Nanobody design against a bacterial DUF433 domain-containing protein

Target, a DUF433 domain-containing protein: MKSTELEETNSIIQIDSEIMGGTPCFRGTRVPIQNLFDFLEADEPLSEFLDAFPTVSRKQAVSVIRIAEKSIIEMAV

Starting nanobody, numbered sequentially along the chain: QVQLVESGGGLVQAGGSLRLSCAASGFTSSNIVIGWYRQAPGKEREFVAAITWGGGSTYYADSVKGRFTISRDNAKNTVYLQMNSLKPEDTAVYYCAVGIILFLRNPEYYPYWGQGTQVTVSS

In silico complex, binder last:
Amino acid sequence: MKSTELEETNSIIQIDSEIMGGTPCFRGTRVPIQNLFDFLEADEPLSEFLDAFPTVSRKQAVSVIRIAEKSIIEMAV
Amino acid sequence: QVQLVESGGGLVQAGGSLRLSCAASGFTSSNIVIGWYRQAPGKEREFVAAITWGGGSTYYADSVKGRFTISRDNAKNTVYLQMNSLKPEDTAVYYCAVGIILFLRNPEYYPYWGQGTQVTVSS
Repeated sequence: MKSTELEETNSIIQIDSEIMGGTPCFRGTRVPIQNLFDFLEADEPLSEFLDAFPTVSRKQAVSVIRIAEKSIIEMAV
Repeated sequence: QVQLVESGGGLVQAGGSLRLSCAASGFTSSNIVIGWYRQAPGKEREFVAAITWGGGSTYYADSVKGRFTISRDNAKNTVYLQMNSLKPEDTAVYYCAVGIILFLRNPEYYPYWGQGTQVTVSS
């Protein structure tokens, strides 16, 4: 198992029961990871998400997209 | 392919204990979580607990904190849910599921589910 992947994930997301009921959020913010994906699913560009949630950096958002992609691809054979 | 097999359900009196097991195989990612969900008759599935596969971090619903413990046996690829101080309200079918950490409390983002194991708590 690649523990480096989990360490990278934890540096970008935060899961804290006192923040949004334990919903995964961008670290350092109260912005749920789900909000990024809600925007993308609604055919909104990344720039609109970043404008709406200025506490989230482009680097954090792109990192989360990469983590999601890798996790899905590597989940099953 | 991902396979999940739950066991350990049964009938127990209120105040009692049960330990559920989830034998999990067929996945390779370190960013996955194994979650327990439960569904009582007439209700939607609700989050119970989750453990990250790589680091073993644990997360619980407020309704079970202090009573339930999720753990993993590294040698057997098995996740356990130790349920203590059981209440009639804990009666449900308990499901083991695999998802990704980004959406650990959202059952829509768990693509793989076990068959479920019945837990019945009598008063």

All structures and effects on binding are a model's predictions, not measurements.

The first round made T28→K in CDR1, and the predicted effect was much stronger binding. T28 had hydrogen-bonded to the target's E74 backbone and touched V77, whereas lysine only grazed E74. Elsewhere, binder F27 reached target M75, S29 bonded to target E5, and I100 met target A68. The benefit may have come from this resettling, since the lysine's own contacts did not explain it. This design became the template for further edits.

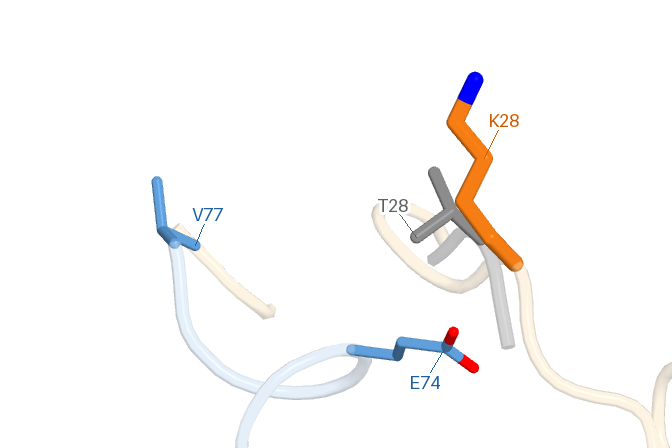
T28→K near target E74 and V77, with the old side chain gray, the new one orange and target residues blue. Only one of the repeated predictions is pictured each time, with dashes for its possible hydrogen bonds; the text follows the consensus of the predictions, so the two can differ.

The second round paired L102→F with Y109→R in CDR3 and was classed as reducing predicted affinity. Phenylalanine met the same hydrophobic target residues as leucine: I13, I33, V64, I67 and A68. Arginine traded tyrosine's hydrogen bonds and packing with target Q34 and E41 for salt bridges to D38 and E41. Despite the complementary charges the pair was dropped, with neither edit separately to blame.

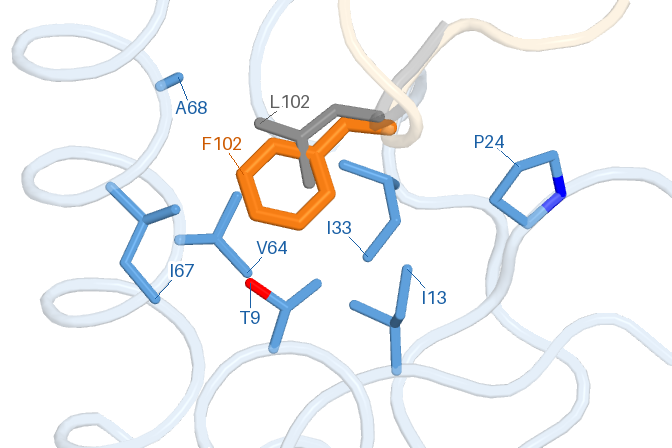
L102→F among target I13, I33, V64, I67 and A68.

N31→S in CDR1 and V98→D in CDR3 were evaluated together, and the prediction was strongly unfavorable. N31 had lain against target E5 and T9, hydrogen-bonding to T9, while V98 touched target M75. The variant could not be placed reliably and was discarded. A charge beside methionine is a plausible cost, though the shorter serine may also have mattered.

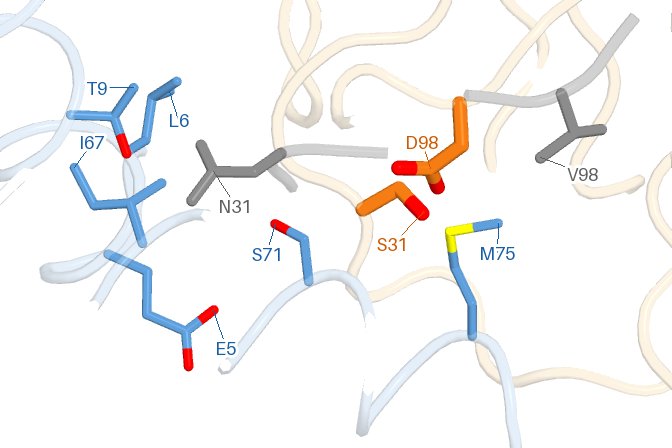
N31→S and V98→D near target E5, T9 and M75.

With Y59→W in CDR2 and R105→Q in CDR3, binding was expected to weaken. Tryptophan kept tyrosine's contact with target I15. Arginine had rested on target G22 and hydrogen-bonded to its backbone, but glutamine only brushed G21 and G22. That lost bond was the more visible change, though not isolated here, and the template stood.

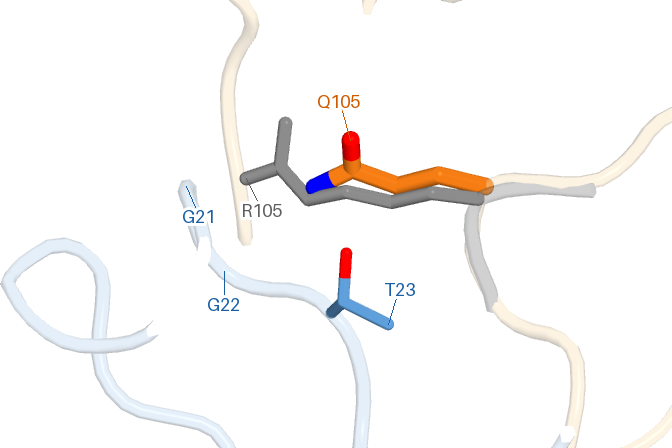
R105→Q beside target G21, G22 and T23.

R105→G alone was classed as greatly reducing predicted affinity and was not kept. Glycine made no lasting target contact, and a new bond from binder N31 to target S71 did not compensate. Arginine's reach and hydrogen-bond donors probably suit the exposed backbone of this target loop, while glycine may also have loosened CDR3.

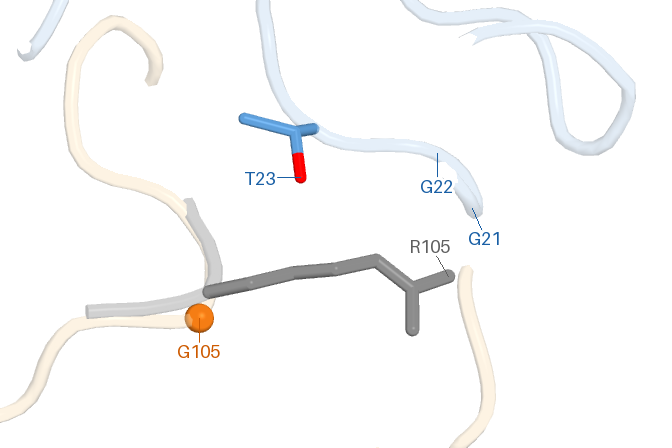
R105→G beside target G21, G22 and T23.

For N106→F in CDR3, the computed verdict was strongly unfavorable. Phenylalanine lay against target Q34 but could not replace asparagine's hydrogen bond to it. Binder F27 and V98 also lost target M75, and I100 lost target A68. A small polar residue seemed the better partner for Q34, and N106 stayed.

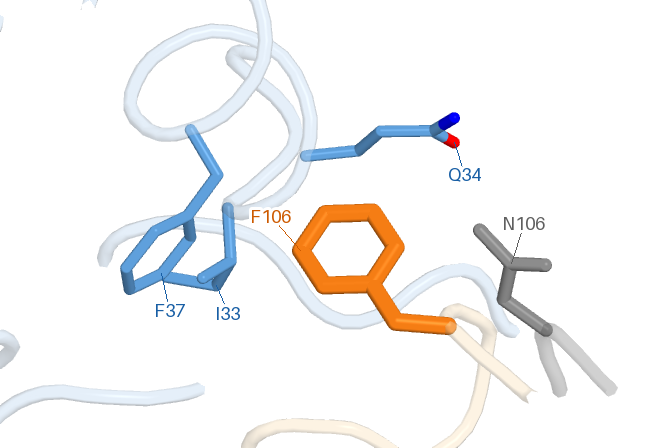
N106→F near target I33, Q34 and F37.

The predicted effect of V98→I with R105→S was weaker binding. Isoleucine held target M75 more loosely than valine had, and serine lost arginine's hold on target G22. Binder I100 gained contact with M75 as F27 lost it. The pair was dropped; the result fitted a preference for arginine at 105 without separating the edits.

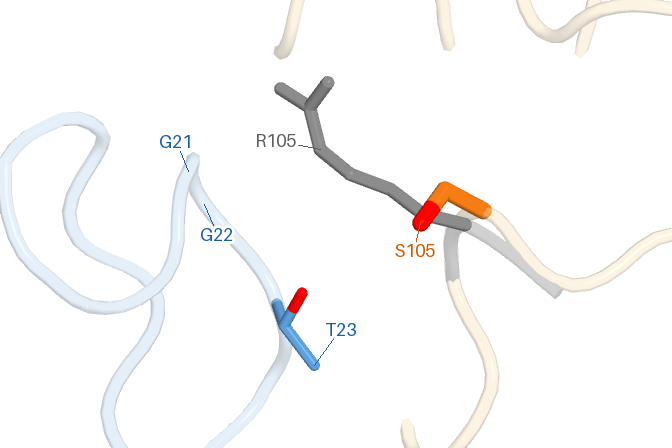
R105→S beside target G21, G22 and T23.

Y109→Q with Y112→D, both in CDR3, was predicted to cut affinity sharply. Y109 had hydrogen-bonded to target Q34 and E41, and Y112 had leaned on target M75. No dependable binding arrangement emerged, so the template was retained. Losing the aromatic surfaces, or adding charge near M75, could have been responsible.

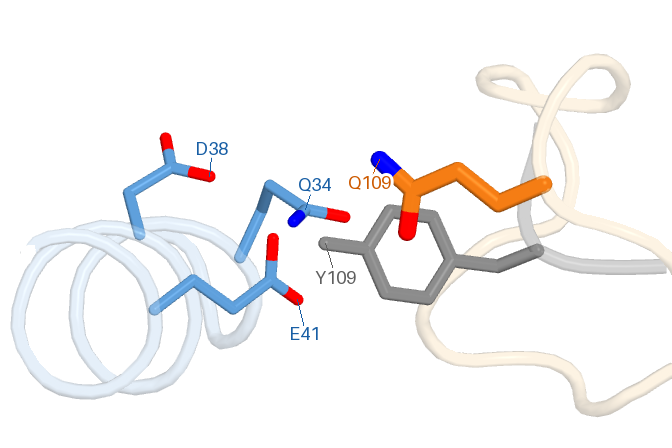
Y109→Q laid onto the earlier design's pose, with target Q34, D38 and E41.

The next round evaluated G99→W in CDR3, and the prediction was heavily against it. Glycine had scarcely reached target M75, while tryptophan pressed against both I72 and M75. However, binder R105 lost its bond to the target's G22 backbone. The bulky ring may have displaced the loop, and glycine was kept.

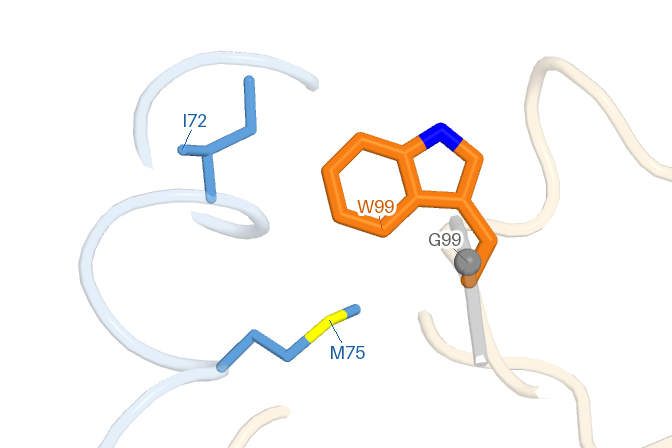
G99→W beside target I72 and M75.

L102→Y was expected to make binding much weaker. Leucine had occupied the target's hydrophobic patch around I13, I33 and I67, and with tyrosine the complex could not be modelled with confidence. The larger ring and its polar hydroxyl probably suited this site poorly. Leucine remained.

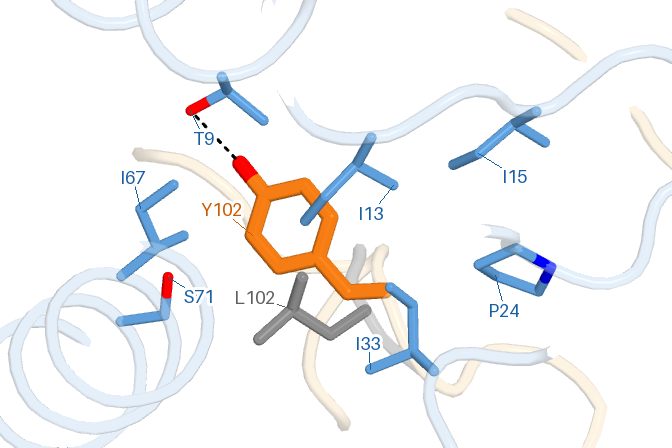
L102→Y among target I13, I15, P24, I33 and I67.

S29→G in CDR1 was classed as enhancing predicted affinity. Serine had hydrogen-bonded to target E5 and E74, whereas glycine made no consistent contact, and binder S30 also lost a backbone bond to E5. The contacts did not account for the gain, though glycine may have permitted a more comfortable loop shape. This variant became the template.

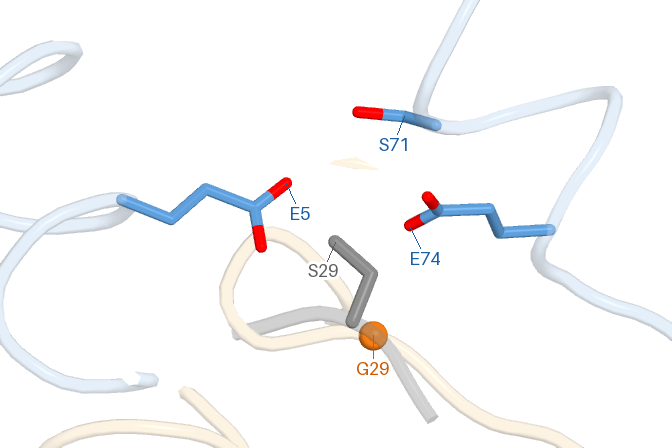
S29→G near target E5, S71 and E74.

L102→I with F103→A in CDR3 drew a strongly unfavorable prediction. Isoleucine touched only target I33 and F37, giving up I13, V64, I67 and A68. Alanine lost phenylalanine's contacts with target Q34 and F37. Binder I101 and R105 also lost contacts, suggesting that the loop no longer seated properly. Neither edit was tested alone, and both were dropped.

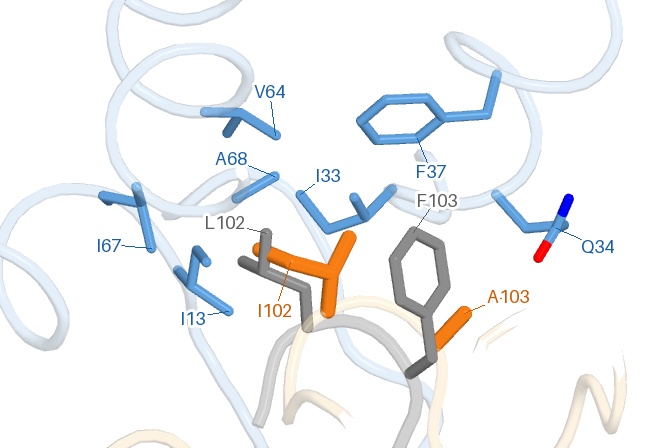
L102→I and F103→A near target I13, I33, Q34, F37 and I67.

The computed result of G26→L in CDR1 with Y59→M in CDR2 was weaker binding. Glycine's backbone had bonded to that of target V77, but leucine only skimmed A76 and V77. Methionine left tyrosine's partner, target I15, for S17 and G22. Binder K28 shifted its backbone bond from target M75 to A76, and R105 lost its bond to target G22. Disturbance at either site could explain the result, and the template was unchanged.

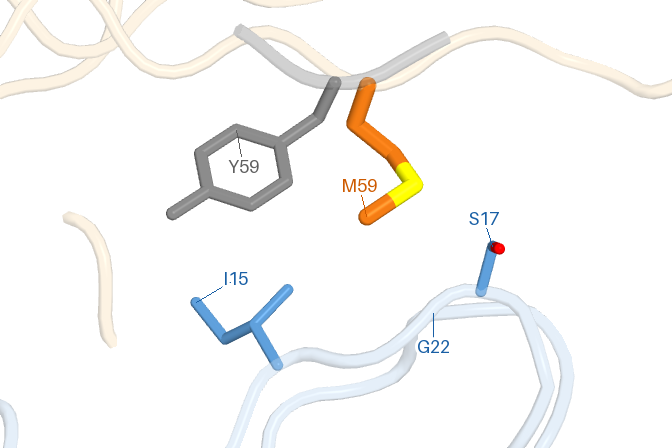
Y59→M near target I15, S17 and G22.

T52→W with G55→A in CDR2 was classed as raising predicted affinity. Both old residues had hardly reached target L6. Tryptophan now covered L6, T9 and N10, and alanine also met L6, plausibly burying more of this target helix. Binder Q1 gained a backbone bond to target V77, while L102 lost target V64. Both edits entered the template.

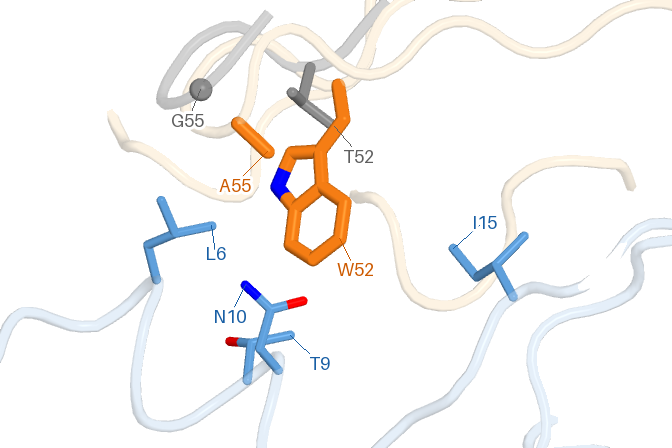
T52→W and G55→A near target L6, T9 and N10.

N31→R in CDR1 was evaluated next, with a strongly unfavorable prediction. Asparagine had hydrogen-bonded to target E5 and T9; arginine instead formed a salt bridge with target E48. Binder Q1, V2 and G26 lost their hold on target A76 and V77. This suggested a shifted binding position that the salt bridge could not pay for, and N31 stayed.

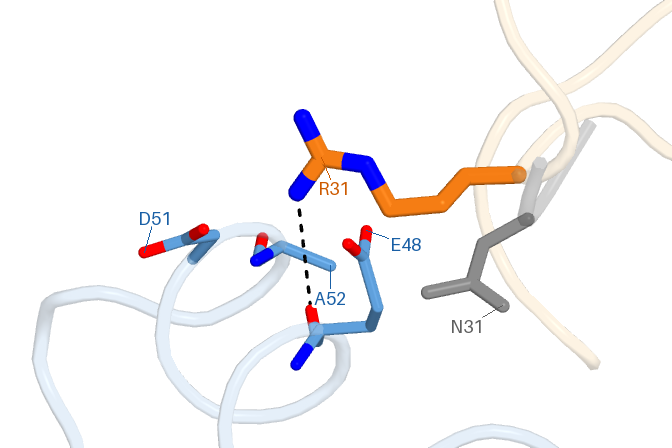
N31→R near target E48, D51 and A52, with the old binder laid onto the new pose.

W52→T, a reversion that left A55 in place, was expected to weaken binding. Threonine lost tryptophan's contacts with target L6, T9 and N10, and binder Q1 lost its bond to target V77. This isolated a contribution from tryptophan, probably through its broad surface, while leaving the value of A55 unsettled. W52 was retained.

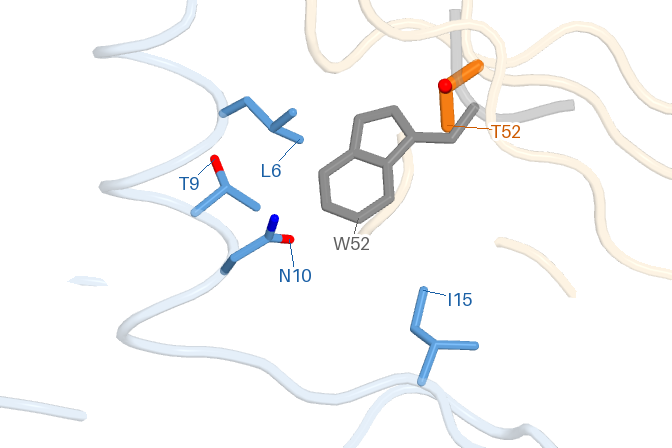
W52→T near target L6, T9 and N10.

The best design carried T28→K, S29→G, T52→W and G55→A. It had a confidently modelled interface and was predicted to bind far better than the starting nanobody.

Final sequence: QVQLVESGGGLVQAGGSLRLSCAASGFKGSNIVIGWYRQAPGKEREFVAAIWWGAGSTYYADSVKGRFTISRDNAKNTVYLQMNSLKPEDTAVYYCAVGIILFLRNPEYYPYWGQGTQVTVSS

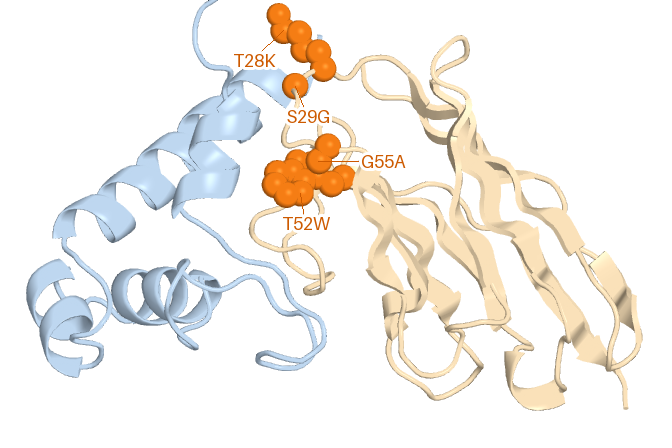
The final complex, with the target pale blue, the binder pale orange and side chains that differ from the start as orange spheres.

For this target, the predictions favor preserving the hydrophobic core of CDR3: I100, I101, L102, F103 and L104 against target I13, I15, I33, F37, I67, A68 and I72, with leucine preferred at 102 and glycine at the neighboring 99. Around that core they favor a long hydrogen-bond donor, R105, for the target's G21 and G22 backbone, a small amide, N106, for target Q34, and a polar aromatic, Y109, for target Q34 and E41. In CDR2 they favor a large aromatic at 52 against the target helix bearing L6, T9 and N10. In CDR1 they favor K28, G29 and N31, the last bonding to target E5 and T9, while the backbones of Q1, G26 and K28 hold the target's C-terminal end.

The predictions argue against bulk at binder positions 31, 99 and 106, tyrosine at 102 and shorter residues at 105. On the weaker evidence of paired edits, they also discourage acidic residues near target M75 and giving up the rings at 103 and 109. New salt bridges came only in variants predicted to bind worse, so an added contact is best judged alongside what it displaces.